A tryptophan on a short helix marks the site studied here, beside a hydrophobic pocket bordered by charged residues. The target is a vertebrate peptidyl-prolyl cis-trans isomerase, and the binder is a helical miniprotein of 74 residues. Nothing was measured: every structure and outcome below comes from a computational prediction.

Target sequence: MAAVPPDSWQPPTVSMETTMGTLVLELYWRHAPRTCKNFAELCRRGYYNGTRFHRVIRDFMVQGGDPTGTGRGGASIYGKHFEDELHSELKFTGAGILAMANAGPDTNGSQFFITLAPAQWLDGKHTIFGRVCQGIGVLGRVGMVETNAQDRPLDDVKVLKAVPAG

Starting binder: MREGMTYKEKQKLLRDGEFTEEEFAELFYEVLSEAPDEDFEKLAKQIYFMAKWKGFEPGAKELKEIRKKFREKQ

Modelled complex:
């Protein structure tokens, strides 16, 4: 694994180009510095290139960031898992909230999700580390794709590249 | 354990607790059966998403059937 980037490296956004258009994601470095560093560095390494939004649930969220595409893969720049960065002031109050998927407390790897609607029953259970600041229409279209019984898009929606910016 | 719990306490338990699929289903039917009419659709939707998020598979048809039977008895 490449060296962890310095704490001074804090690109404020990531431009995530998908097969359905581009999302610009603002990163909340103040609230979730370790999570933001992981995400931005994985983007810079090309870790997310070619990955799918493997789980899309209409009116709820879109989930991606798994290089295996199975829902069980992915690792962080720190190792397999790292700790949550939870803050009571950050809540799942609307669409476009960027947060880490997990398998319980302190199991963050590389998988992330973006909400399509309020989901406050997730408050305190997932690190919120950013939001969609441009491309909410693209997000909406991704959220409307046809899916199978396991909520997997019938036609892949892929991240083509994700570039830290700013 | 649920005996004597309030509607709000059951909602919190449903959100925060760990369950088998059967236990989750029992609790969510209890919560939906106690929901005020004005909250039913919102709450049913939230519980449906909680179930899907946890990997349980209650169908949207089953939730609609429960709502239909429940409201028709009033």

The binder's third helix forms most of the starting interface. Its W53 lies among target F60, M61, F113, W121, L122 and H126, while its first helix reaches target W121 and K125. Mutations always refer to the binder, and each trial is made from, and compared with, the best design so far.

## Trial 1: G55R and G59A

Neither G55, in the loop after helix 3, nor G59, in helix 4, makes steady contact with the target. The double variant is predicted to leave the binder far better able to bind, and both mutations are kept. The new arginine packs against target R55 despite their shared charge, as flat guanidinium groups can. A59 makes no contact but may stabilize its helix, so either mutation could contribute.

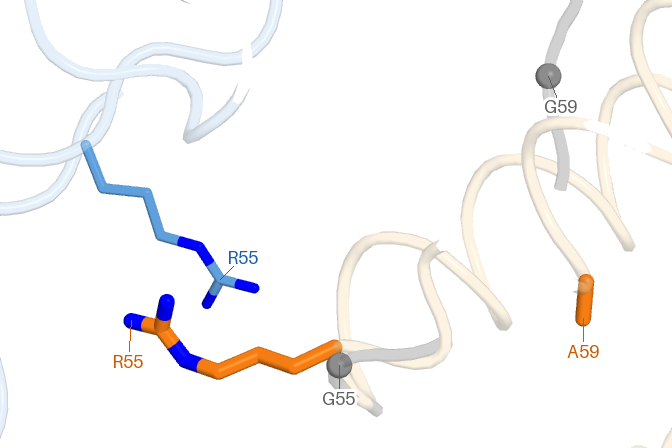
G55R and G59A are shown with target R55, with old side chains in gray, new ones in orange and target residues in blue. The close-ups each come from a single predicted structure, whose polar contacts are dashed; only those that persist from model to model count as bonds in the text.

## Trial 2: F49W and K52F

In helix 3, F49 packs against target I57, D59, F60 and W121. K52 lies against target I57, forms a salt bridge with D151 and hydrogen-bonds through its backbone to target R55. In the prediction, the pair is a large loss for binding and is discarded. The model cannot place the variant reliably. Phenylalanine cannot form the salt bridge, and tryptophan may be too bulky for position 49.

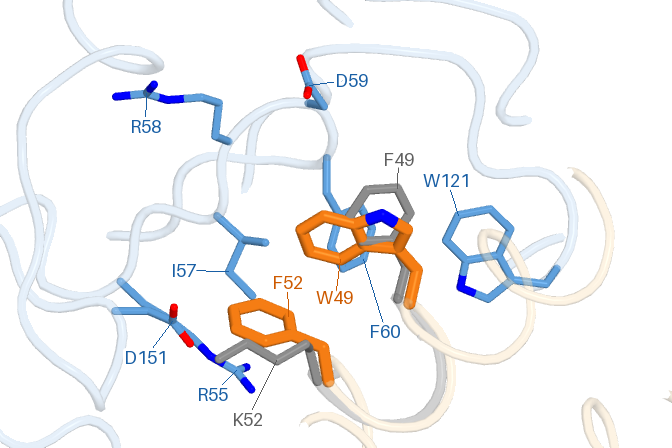
F49W and K52F are overlaid on the earlier pose near target I57, F60, W121 and D151.

## Trial 3: D16K and K52R

Binder D16, in helix 1, forms a salt bridge with target K125, and K52 forms one with target D151. The model suggests that these mutations lower affinity, and neither is kept. R52 retains the lysine's contacts, whereas K16 only grazes target D123 and K125. Binder K54 also now sits near K125. Trading a salt bridge for nearby like charges is the likelier cause, although D16K is not tested alone.

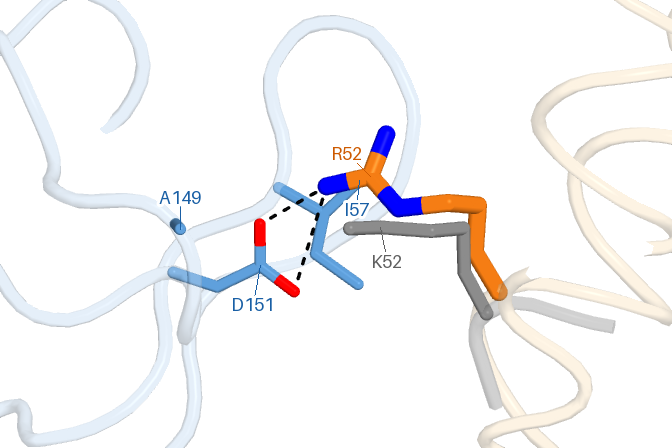
K52R is shown with target I57, A149 and D151.

## Trial 4: F49Y and K52L

These mutations replace the F49 ring lying against target I57, D59, F60 and W121, and the K52 charge paired with D151. The variant is expected to be much less able to bind and is set aside. Y49 keeps its neighbors except I57. L52 preserves the backbone hydrogen bond and the I57 packing, but not the salt bridge. That missing charge pair is a plausible cause, though the added hydroxyl at 49 may also fit poorly.

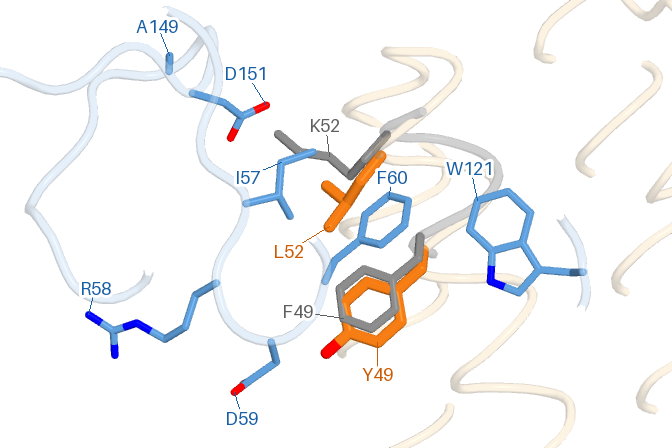
F49Y and K52L are shown with target I57, D59, F60, W121 and D151.

## Trial 5: K52Q and W53Y

K52 pairs with target D151, while W53 fills the pocket lined by F60, M61, F113 and L122 and hydrogen-bonds to H126. The computed result is a severe loss for binding, so both are dropped. No dependable binding geometry emerges. Glutamine lacks the charge, and tyrosine probably fills the pocket less completely than the two fused rings of tryptophan.

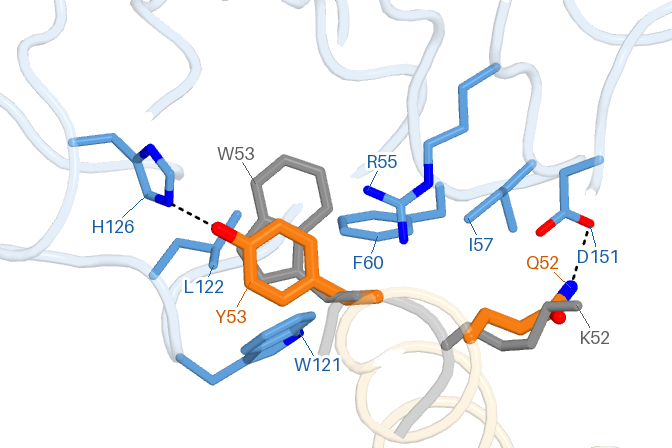
W53Y and K52Q are shown with target I57, F60, L122, H126 and D151.

## Trial 6: Q46N and W53V

Q46, in helix 3, rests on target W121, and W53 occupies the pocket. The model puts affinity far lower than before, and the variant is discarded. Its position on the target is uncertain. Valine would leave much of the pocket empty, and the shorter asparagine may fall short of W121.

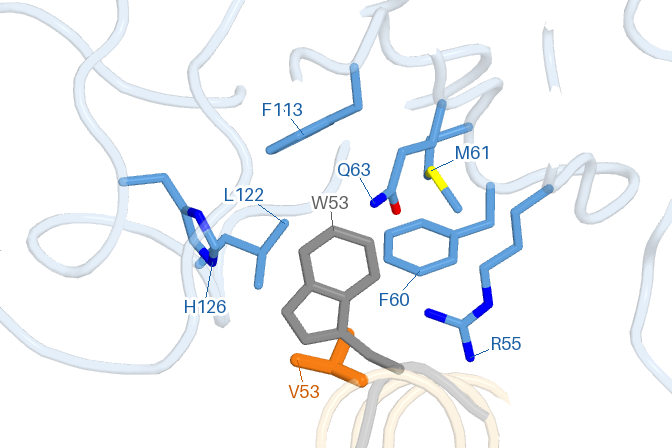
W53V is shown with target F60, M61, F113, L122 and H126.

## Trial 7: R15Q and R55K

R15, in helix 1, packs on target W121 and hydrogen-bonds through its backbone to K125. Binder R55 lies against target R55. The variant is predicted to be about as able to bind as before and is not adopted. Q15 makes the same contacts as arginine, and K55 still packs on target R55. This suggests that neither position strictly needs a guanidinium group.

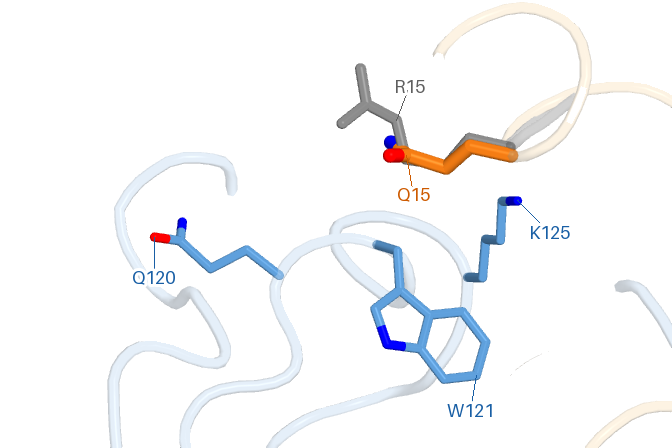
R15Q is shown with target Q120, W121 and K125.

## Trial 8: R15E and F49L

R15 touches target W121 and K125, and F49 spans target I57, D59, F60 and W121. By the prediction, the pair is a gain for binding, and both mutations are carried forward. E15 keeps the arginine's contacts, and its negative charge may suit the nearby K125. L49 packs only on F60, but binder K45 regains the packing and salt bridge with target D59 that it had at the start. The smaller leucine may let helix 3 settle differently, although the two effects cannot be separated.

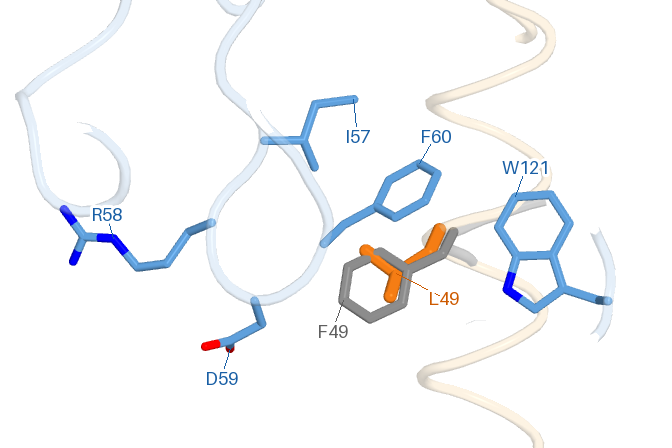
F49L is shown with target I57, D59, F60 and W121.

## Trial 9: Y7W, Y29K and E57R

Y7 in helix 1 and Y29 in helix 2 have no steady target contacts. E57, in helix 4, sits near the like charge of target D151. The model suggests that the mutations raise affinity, and all three are kept. R57 packs on target Q150, while binder K52 regains its packing on target I57 and W53 now packs on target R55. Relief of charge repulsion is the simplest explanation, but W7 and K29, still without contacts, could act through the fold.

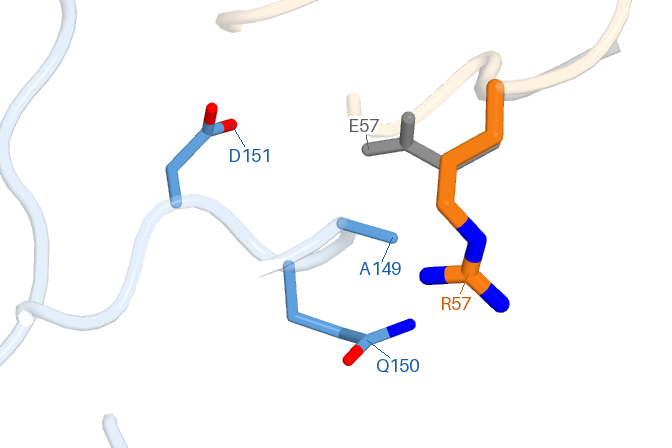
E57R is shown with target A149, Q150 and D151.

## Trial 10: G17D, L43V and F70W

G17 in a loop, L43 in helix 3 and F70 in helix 4 all lack steady contact with the target. The variant is computed to be far less able to bind and is not retained. The model finds no reliable arrangement of the complex. Direct contacts do not explain this, and a disturbance of the binder's own fold is possible.

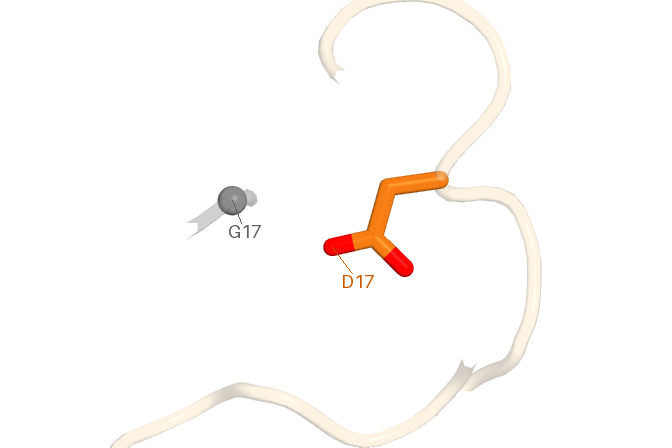
G17D is overlaid on the earlier pose, with no target residue close enough to draw.

## Trial 11: G17D and F70W

The same two non-contacting residues, G17 and F70, are mutated while L43 stays in place. The prediction is again a large loss for binding, and the pair is dropped. The complex remains poorly defined, so L43V is not needed for the loss. Tryptophan may crowd the binder's helices, or the loop may depend on the flexibility of glycine.

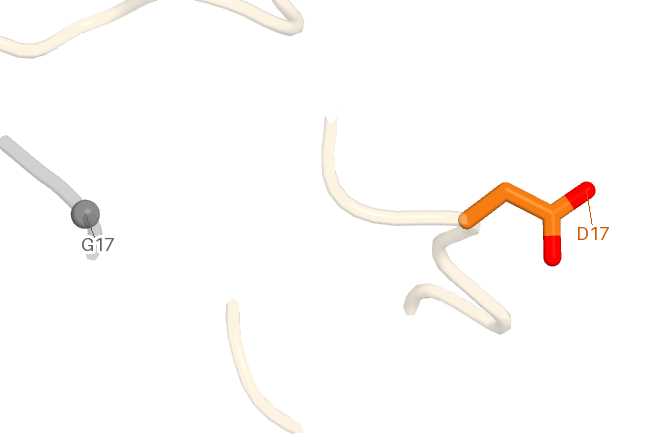
G17D is placed on the earlier pose, with no target residue within drawing range.

## Trial 12: E15Q, Q46R and R55N

Binder E15 and Q46 both pack on target W121, E15 also bonds to K125, and binder R55 lies on target R55. Modelled affinity falls far below its previous level, and the variant is discarded. R46 still touches W121, but Q15 loses its contacts, N55 only brushes target R55, and W53 stops packing on that arginine. Glutamine held its contacts at 15 in trial 7, so the accompanying changes probably contribute to loosening the interface.

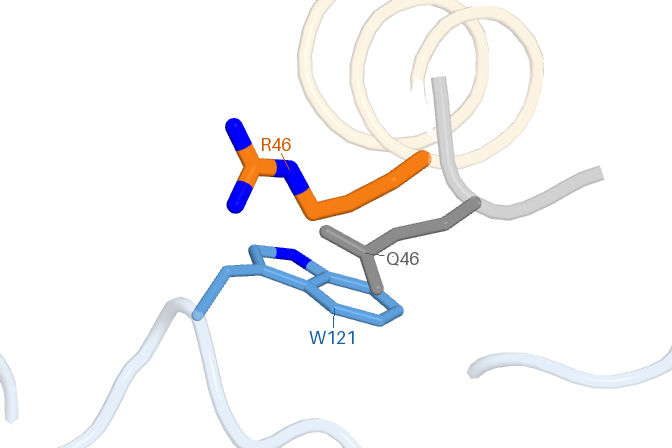
Q46R is shown with target W121.

## Trial 13: E15D, L49N and R55I

Binder E15, L49 and R55 pack on target W121, F60 and R55, respectively. The variant is predicted to be much less able to bind and is set aside. It cannot be positioned with any certainty. Aspartate and isoleucine have less reach than the residues they replace, and asparagine puts a polar group against an aromatic ring. Any of these could be responsible.

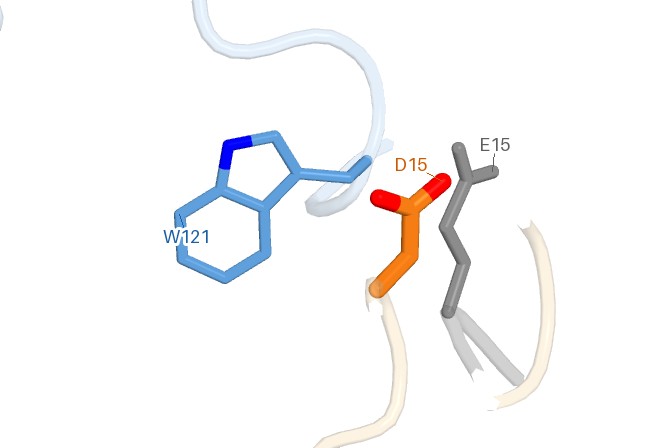
E15D is overlaid on the earlier pose beside target W121.

## Trial 14: G17D and F19L

The loop residues G17 and F19 make no steady target contact. In the model, the pair makes little difference to binding and is not carried forward. D17 packs on target K125 and forms a salt bridge with it, without an evident net benefit, while L19 makes no contact. Tolerance of D17 here points toward F70W as the problem in trials 10 and 11, unless F19L compensates for the aspartate.

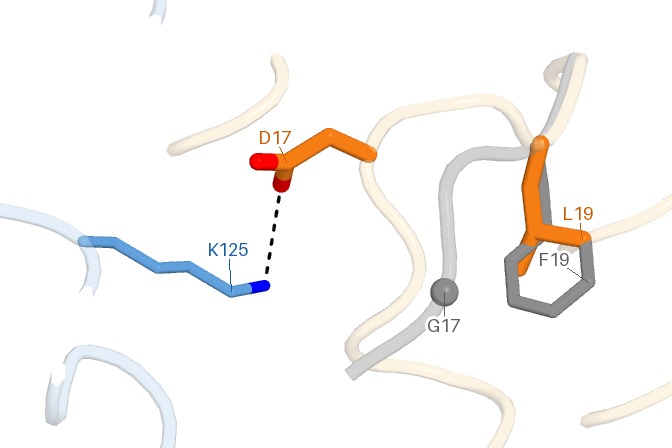
G17D and F19L are shown with target K125, with the old binder overlaid on the new pose.

## Trial 15: K45M, Q46N and M50E

In helix 3, K45 forms a salt bridge with target D59, while Q46 and M50 pack on W121. The model suggests far lower affinity, and none of the mutations is kept. No trustworthy placement is found. The combination removes a charge pair, shortens one side chain on W121 and sets a carboxylate against that ring, each a plausible cost.

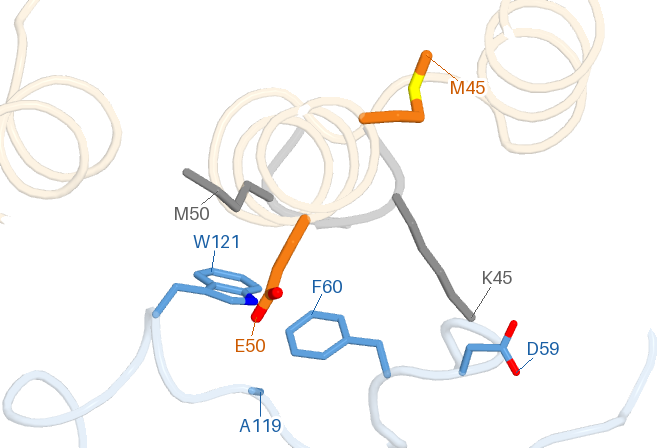
K45M and M50E are overlaid on the earlier pose near target D59, F60 and W121.

## Trial 16: E15G, M50R and R55H

Binder E15 and M50 pack on target W121, and binder R55 on target R55. The variant is expected to be far less able to bind and is dropped. G15 keeps the backbone bond to K125 but no longer touches W121, and Q46 also loses that contact. R50 still packs on W121, and H55 packs on and hydrogen-bonds to target R55. Thinner coverage of the tryptophan is the likely cause.

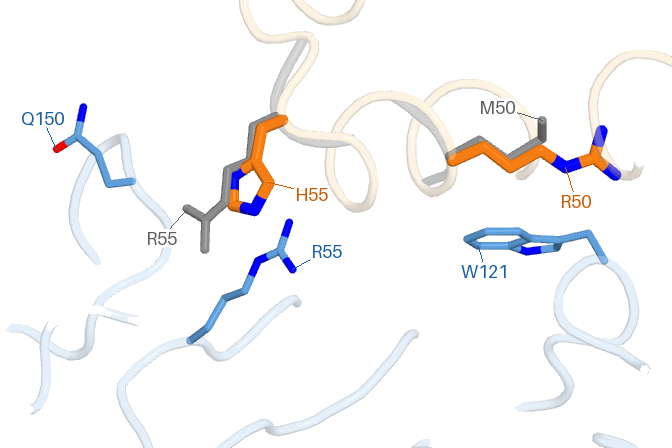
R55H and M50R are shown with target R55, W121 and Q150.

## Trial 17: K54R and R55G

Binder K54, in helix 3, only grazes target R55, whereas binder R55 packs against it. The computed outcome is a loss for binding, and the pair is not kept. R54 and G55 each make only marginal contact, and W53 no longer packs on target R55. This supports a role for the long side chain at 55, although K54R may contribute.

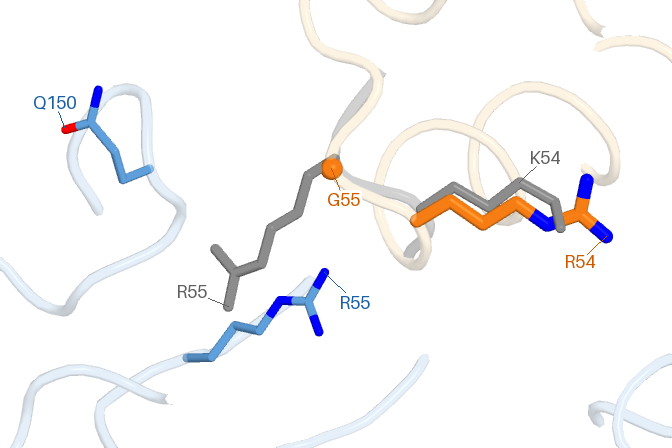
R55G and K54R are shown with target R55 and Q150.

## Final design

The best design overall comes from trial 9 and carries Y7W, R15E, Y29K, F49L, G55R, E57R and G59A. Its interface is modelled with confidence, and it is predicted to bind far better than the starting design.

Final sequence: MREGMTWKEKQKLLEDGEFTEEEFAELFKEVLSEAPDEDFEKLAKQIYLMAKWKRFRPAAKELKEIRKKFREKQ

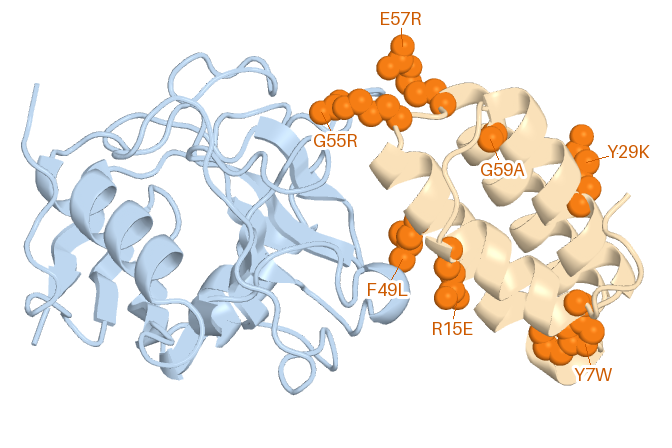
The final complex is shown with the target in pale blue, the binder in pale orange and the mutated side chains as orange spheres.

## What the target wants

The predictions favor a tryptophan at binder position 53, filling the pocket formed by target F60, M61, F113, L122 and H126. They also favor covering target W121 with side chains of sufficient reach, here E15, Q46 and M50, and placing a modest hydrophobic residue such as L49 on F60.

Around this core, the favored design pairs binder K45 with target D59 and K52 with D151, and keeps an acidic D16 on the side facing K125. Position 55 suits a long arginine or lysine lying along target R55, and position 57 appears to suit arginine better than an acid near D151.

Predicted binding is poorer in variants that shrink W53, remove the charge at 52, strip packing from target W121, put a lysine at 16 or enlarge F70. Because every trial combines mutations, these preferences are inferences from the series as a whole.